Mutations in a minibinder against a Klebsiella pneumoniae kinase

Exposed strand edges pose a double chemical problem: their backbones need hydrogen-bond partners, while the nonpolar side chains between them need shelter from water. An 84-residue minibinder faced such a site on a kinase from Klebsiella pneumoniae. All structures and binding effects described here, however plausible, were computed and not measured.

Target, possibly a single domain: MTRTVVDFAASGINDNETWLGPFLACPQNEVVDAFEVNFAFPNGICGFQNNGNKRVRHVEYEIQYRVYGSGSGWTSKPGVYALKNINGLGFTERFDLSSPGLVEVRCRRRNEQGEQ

Starting binder: DAEIAALEAELAALARRLPPLRGDTVAIRGRRAGAPPDRPLFELRVNPNGALPPVLPADPNDPDDPASVIRILAWARENLEAML

Modelled complex:
């Protein structure tokens, strides 16, 4: 199985609003009618109090996409995963396009990475 | 095919320049327009830790056509370059 995989936390603590990408969702000279953004959290999503008790942690994200080369504005899909779970997790955000296109996709984490 | 081999070498070199994955990850997958709903998405898996070789992406409709292989590899190169 082949996909583009990047470190979702690579922006660092003080730069968690930096965009990862943009990436093409398909080869040039092709068009897609759908794409997926797959998030993986191998250590789960969970916060901890000073006494070690588990606390809900929020991972806020934003996915943006547009037609490659268009220079147009981005279509944005923000979201949040709020969990108290230390087991590995995976989530899929699927986008069915109203018309086929060569699209570029970018993602960022908002605010929860800066709390660690 | 010499072009395929050159692209694969370039991808391997780019993958070695990526930082190791440290935890949480995100991946992007696209579906060719007009493909049946159950057909595989376009995918590229890159192992930035260098522990496994990159898996060659395939066009699910024509995996053996050299032009299709070249397009998939050029796509992978562009996305890897965007990570650097």
């Amino acid at each position: 199985m082949t996909r583009t995989v990047v470190d979702f936390a690579a922006s660092g603590i003080n730069d968690n609003e930096t965009w990862l990408g943009p990436f093409l969702a398909c080869p040039q000279n092709e068009v897609v009618d759908a794409f997926e953004v797959n998030f993986a959290f191998p250590n789960g999503i969970c916060g901890f109090q000073n006494n070690g008790n588990k606390r809900v942690r929020h991972v806020e994200y934003e996915i943006q996409y547009r037609v490659y080369g268009s220079g147009s504005g981005w279509t944005s899909k923000p979201g949040v995963y709020a969990l108290k779970n230390i087991n590995g997790l995976g989530f899929t955000e699927r986008f069915d396009l109203s018309s086929p296109g060569l699209v570029e996709v970018r993602c960022r984490r908002r605010n929860e990475q800066g709390e660690q | 095919d010499a072009e395929i081999a050159a692209l694969e070498a370039e991808l391997a070199a780019l993958a070695r320049r990526l930082p190791p994955l440290r935890g949480d990850t995100v991946a992007i997958r696209g579906r060719r327009a007009g493909a049946p709903p159950d057909r595989p998405l376009f995918e590229l898996r890159v192992n930035p830790n260098g522990a496994l070789p990159p898996v060659l992406p395939a066009d699910p409709n024509d995996p053996d056509d050299p032009a299709s292989v070249i397009r998939i590899l050029a796509w992978a190169r562009e996305n890897l370059e965007a990570m650097l």

The binder's first strand paired with target residues T4 and V6 on one side and A34 to A40 on the other, while its second helix covered target F23 to P27. Below, target residues are marked as such, and all others belong to the binder. Each design was made from and compared with the current lead, initially the starting binder, and only helpful changes were carried forward.

Design 1, L44I+W75F, altered a second-strand leucine paired with target T2 to T4 and a helix tryptophan covering target L24 to P27. It was predicted to be harmless. F75 kept the packing without the indole's hydrogen bonds, I44 had no steady contact, and the pose shifted, suggesting that the lost bonds were dispensable.

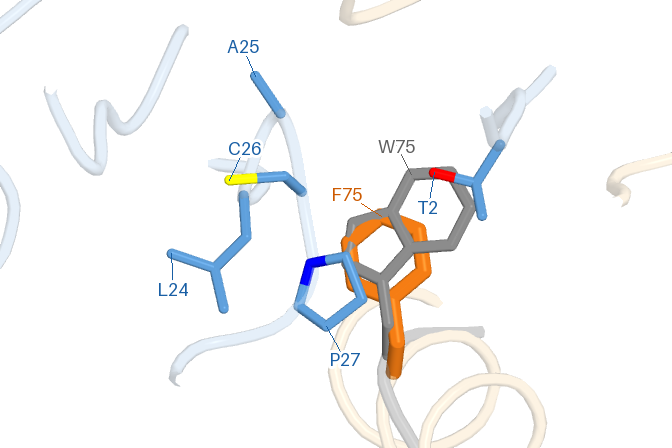
W75F near target L24 to P27, with the old side chain gray, the new one orange and target residues blue. Only one of the repeated predictions is pictured each time, with dashes for its possible hydrogen bonds; only those that persist from model to model count as bonds in the text.

Design 2, R71K+W75M, changed the same tryptophan and a helix arginine salt-bridged to target E30. The prediction was essentially unchanged. K71 preserved the bridge and M75 lay against target L24, C26 and P27, so a flexible nonpolar side chain apparently sufficed there.

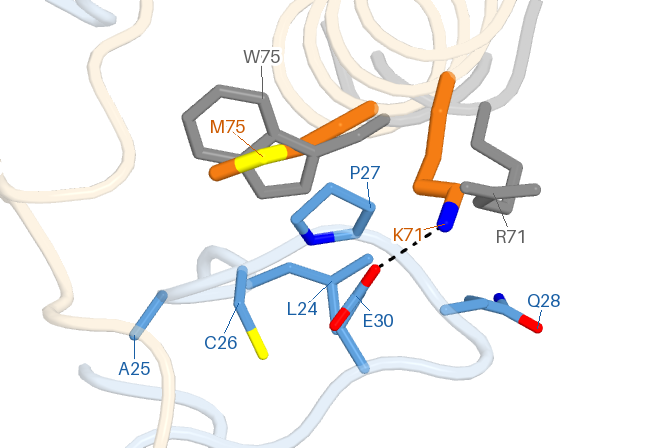
R71K+W75M beside target L24 to Q28 and E30.

In design 3, L44W+V46S replaced strand and loop residues whose backbones both bonded to target R3. The pair was predicted to be harmless. Those bonds disappeared, but W44 reached target V6, perhaps compensating.

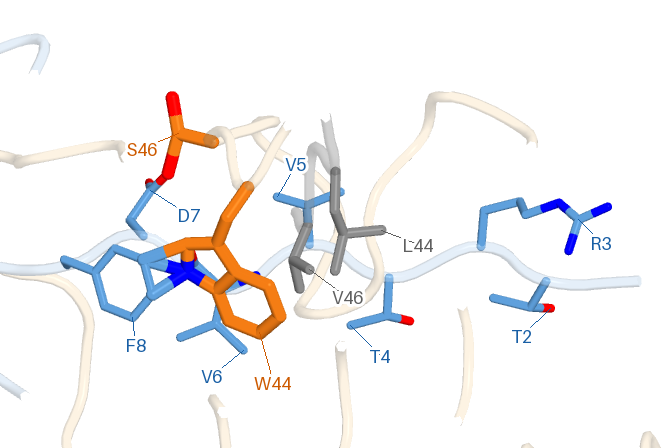
L44W+V46S alongside target T2 to F8.

Design 4, R32Q+I72V, changed a loop arginine bridged to target E30 and a helix isoleucine grazing target P27. Its predicted effect was neutral. Q32 hydrogen-bonded to target E30 and V72 stayed peripheral, suggesting that position 32 needed no charge.

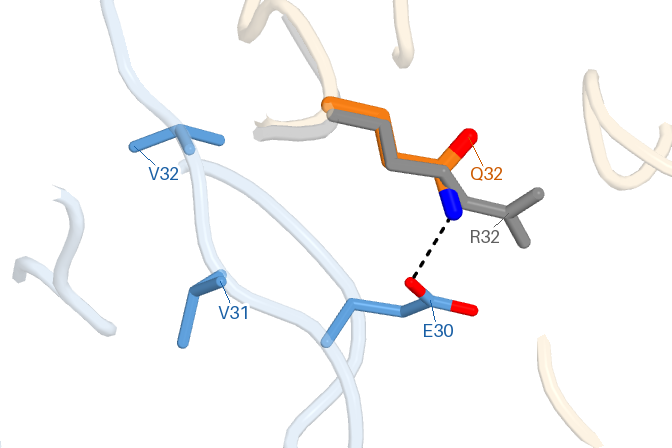
R32Q with target E30, V31 and V32.

Design 5, I28E+L44W, revisited L44 and replaced a first-strand isoleucine nestled among target F23, A25, V37 and V105. It was predicted to be severely harmful, and the binder could not be placed reliably. Since L44W had been tolerated in design 3, the likelier cause was a carboxylate facing a nonpolar pocket.

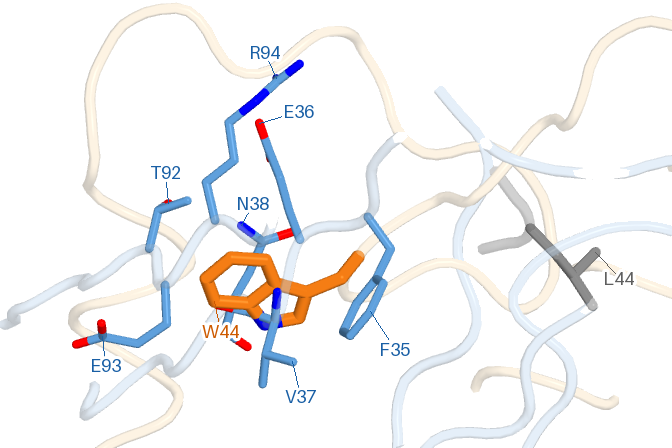
L44W laid onto the earlier pose, near target F35 to N38 and T92 to R94.

In design 6, T25I+R45Y replaced a first-strand threonine touching target V5 and a loop arginine against target T2 and R3. Modelled binding hardly moved. I25 retained its backbone bond to target A40 and leaned against that residue, whereas Y45 had no lasting contact.

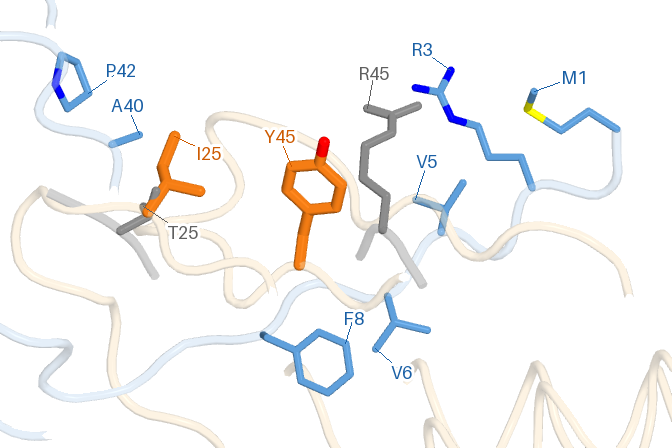
T25I+R45Y with target R3, V5 and A40.

Design 7, P20V+E43P, changed a loop proline skimming target D7 and a second-strand glutamate lying along target M1 to R3. This was predicted to be harmful. V20 remained marginal, but P43 left that segment, the pose shifted and L21 lost target V6 and D7. Proline, lacking an amide hydrogen, may have disrupted strand pairing.

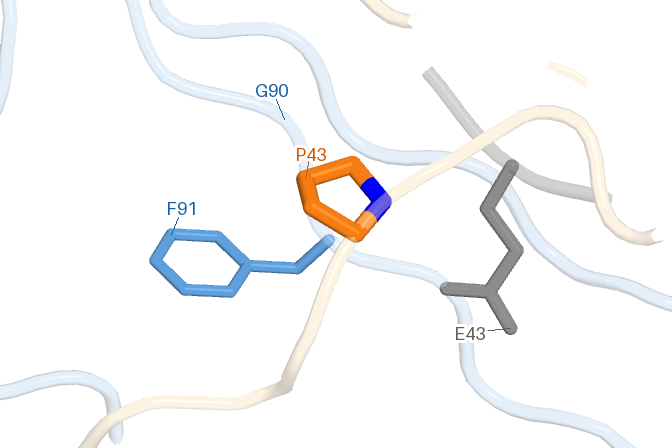
E43P near target G90 and F91, with the old binder laid onto the new pose.

Design 8, I28T+R29N, altered the pocket isoleucine and its neighbour, which touched target R3 and bridged to target E36. The predicted effect was harmful, and no dependable pose emerged. As in design 5, polarity at position 28 was a plausible cause, although R29N could have contributed.

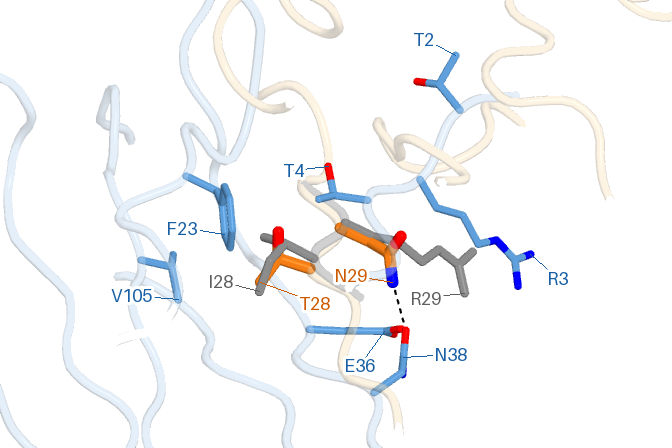
I28T+R29N with target R3, F23, E36 and V105.

In design 9, R71W+N79W replaced the helix arginine bridged to target E30 and an asparagine hydrogen-bonded to target T4 and L24. Together they were predicted to be harmful. Both rings made packing contacts, but the bridge and the bond to target T4 were lost. Lost charge or excess bulk may have been responsible.

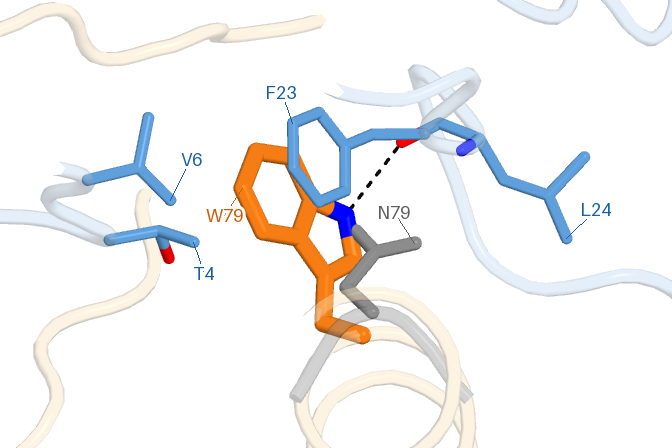
N79W among target T4, V6, F23 and L24.

Design 10, A33E+E43D, changed a loop alanine against target V31 to D33 and P100, and shortened the glutamate beside target M1 to R3. It came out as harmless in the prediction. E33 kept some of the loop contacts, while D43 stayed in place and formed a salt bridge with target R3, without net benefit.

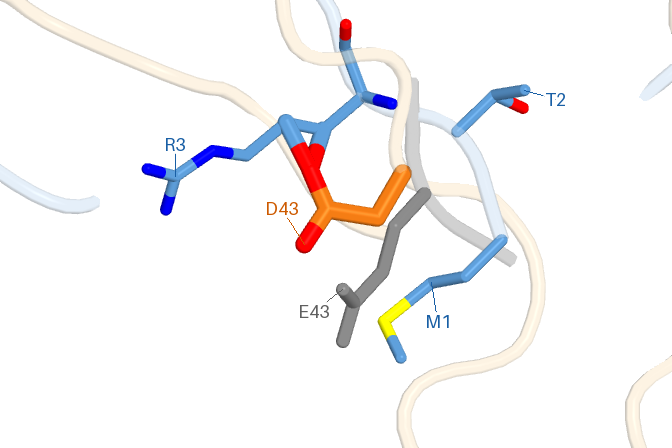
E43D beside target M1, T2 and R3.

Design 11, R29Y+V46I, replaced the arginine bridged to target E36 and the loop valine bonded to target R3. The predicted outcome was neutral. Y29 hydrogen-bonded to and rested against target E36 and N38, possibly offsetting the lost bridge, while I46 made only glancing contact.

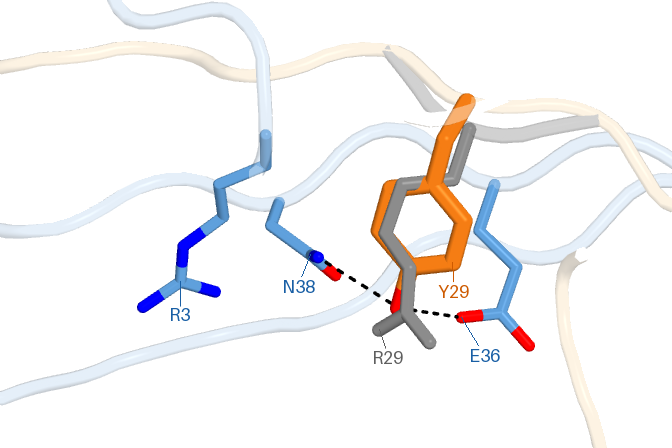
R29Y with target R3, E36 and N38.

In design 12, T25R+F42N changed the threonine beside target V5 and a second-strand phenylalanine covering target C26, P27 and E30. It was predicted to be harmful, with the binder's placement left uncertain. Either the lost aromatic packing or a long charged side chain at position 25 could have explained this.

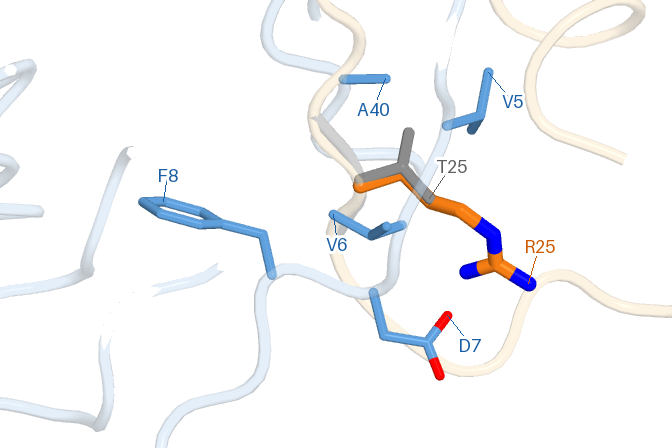
T25R near target V5 to F8 and A40.

Design 13, R22H+L56K, altered a loop arginine bridged to target D7 and a third-strand leucine grazing target T2. These mutations were predicted to be harmless. H22 only brushed target D7, and K56 target M1, so that bridge seemingly contributed little.

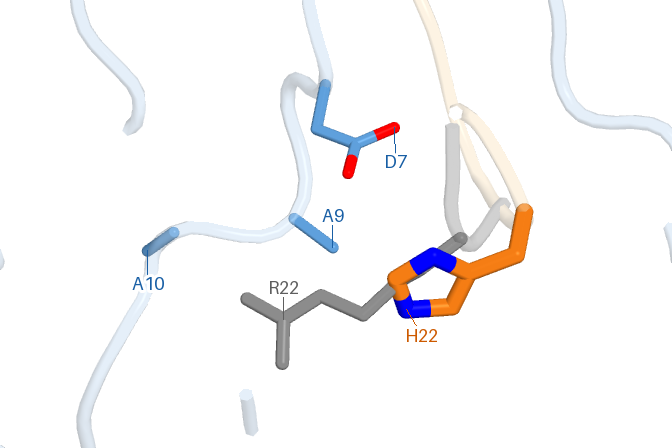
R22H with target D7, A9 and A10.

Design 14, P57K+N79Q, replaced a third-strand proline touching target T2 and the helix asparagine contacting target T4, F23 and L24. Predicted binding stayed about level. K57 found no steady partner and Q79 kept only the bond to target L24, suggesting that losing target T4 did not alone explain design 9.

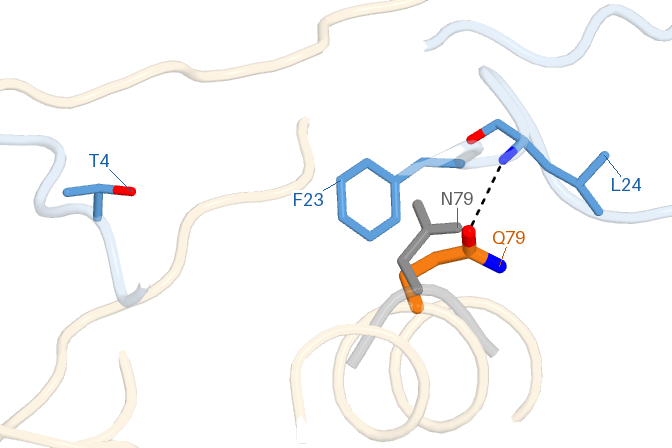
N79Q beside target T4, F23 and L24.

In design 15, R29E+N61R reversed the charge lying between target R3 and E36 and changed a loop asparagine with no steady contact. The pair was predicted to be helpful and became the current lead. E29 bridged to target R3 and hydrogen-bonded to target N38, despite the like charge of target E36 nearby. R31 switched its bridge from target D33 to E36, and the G30 backbone moved from target A25 to T2. Better charge pairing was a plausible reason, though R61, still without a steady partner, was not tested separately.

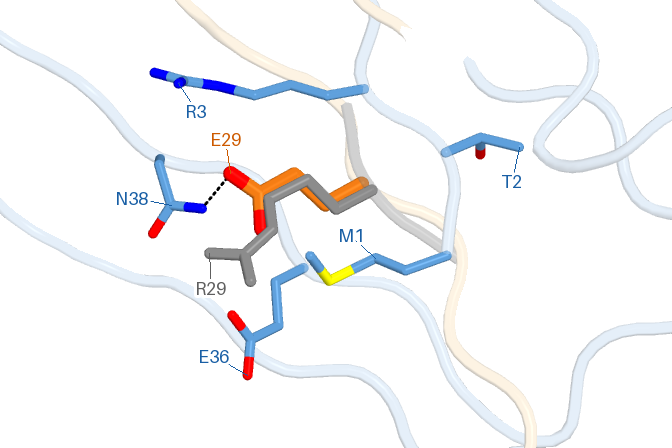
R29E among target R3, E36 and N38.

Design 16, A27S+P57R, changed a first-strand alanine touching target R3 and V5 and paired with target N38, along with a proline that by now had no steady contact. Predicted to be helpful, it became the current lead in turn. S27 kept target V5 and N38, R57 formed a backbone bond with target R3, and A33 regained target V31. Replacing proline may have freed the third strand to pair, but the two mutations were not separated.

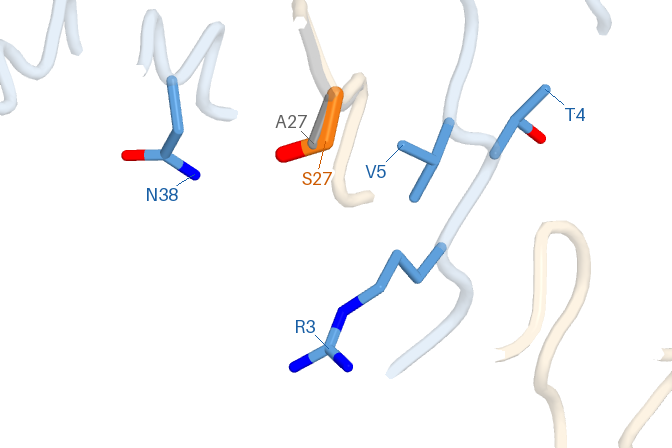
A27S with target R3 to V5 and N38.

Design 17, D24M+R57E, replaced a loop aspartate that bonded to the target F8 backbone and touched target F41, plus the arginine newly paired with target R3. It was predicted to be very harmful. The pose shifted, M24 met target F39 and F41, and both positions lost their backbone bonds. Added nonpolar contact apparently could not make up for the lost pairing.

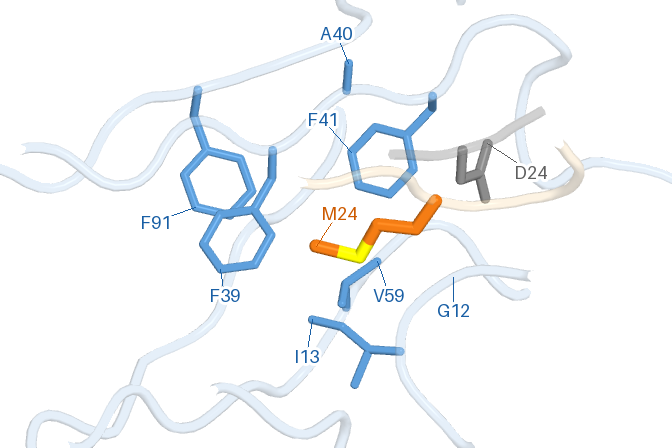
D24M near target F39, A40 and F41.

In design 18, I28L+D59Y changed the pocket isoleucine, then touching target F23 and V105, and a third-strand aspartate grazing target M1. The predicted effect was helpful, and both mutations were kept. L28 additionally reached target A25 and F35, while Y59 lay against target M1 and paired with its backbone. Fuller pocket packing, longer strand pairing or both probably accounted for the gain.

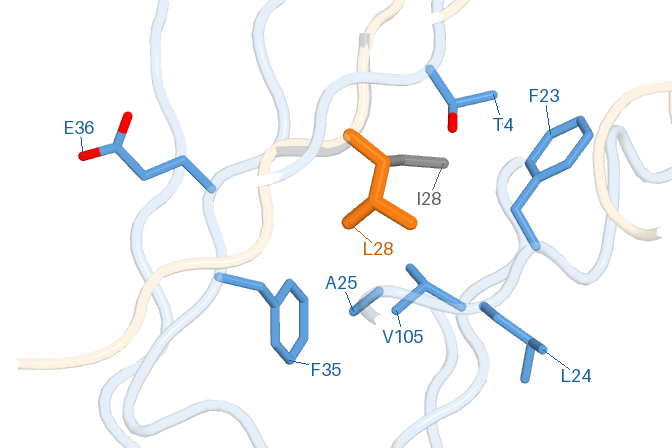
I28L among target F23, A25, F35 and V105.

Design 18 was the best overall, carrying A27S+I28L+R29E+P57R+D59Y+N61R, and was predicted to bind far better than the starting binder. In its confidently modelled interface, the third strand ran along target M1 to V5 in place of the second, and R61 touched target E30.

Final binder: DAEIAALEAELAALARRLPPLRGDTVSLEGRRAGAPPDRPLFELRVNPNGALPPVLRAYPRDPDDPASVIRILAWARENLEAML

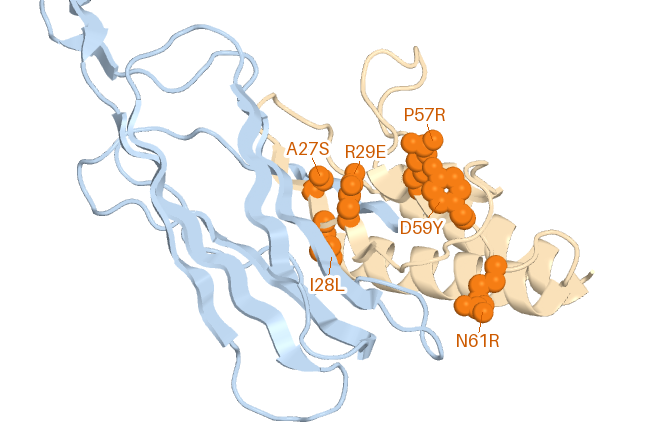
The final complex, with the target pale blue, the binder pale orange and mutated side chains as orange spheres.

Overall, the predictions favored backbone pairing around a nonpolar core. Binder residues 24 to 31 carried the interface, with V26 against target F8 and F39 and an aliphatic residue at 28 in the pocket by target F23 and V105. The favored combinations placed a small serine at 27, a glutamate at 29 facing target R3, and arginine and tyrosine at 57 and 59 on another paired strand. Helix positions 75, 79, 82 and 83 covered the patch around target F23 and L24, with several large nonpolar side chains accepted at 75 and either amide at 79. Loop salt bridges from positions 22 and 32 appeared optional. The predictions disfavored designs with polar or charged residues at 28, as well as P20V+E43P, R71W+N79W, T25R+F42N and especially D24M+R57E, although each of these warnings rested on paired mutations.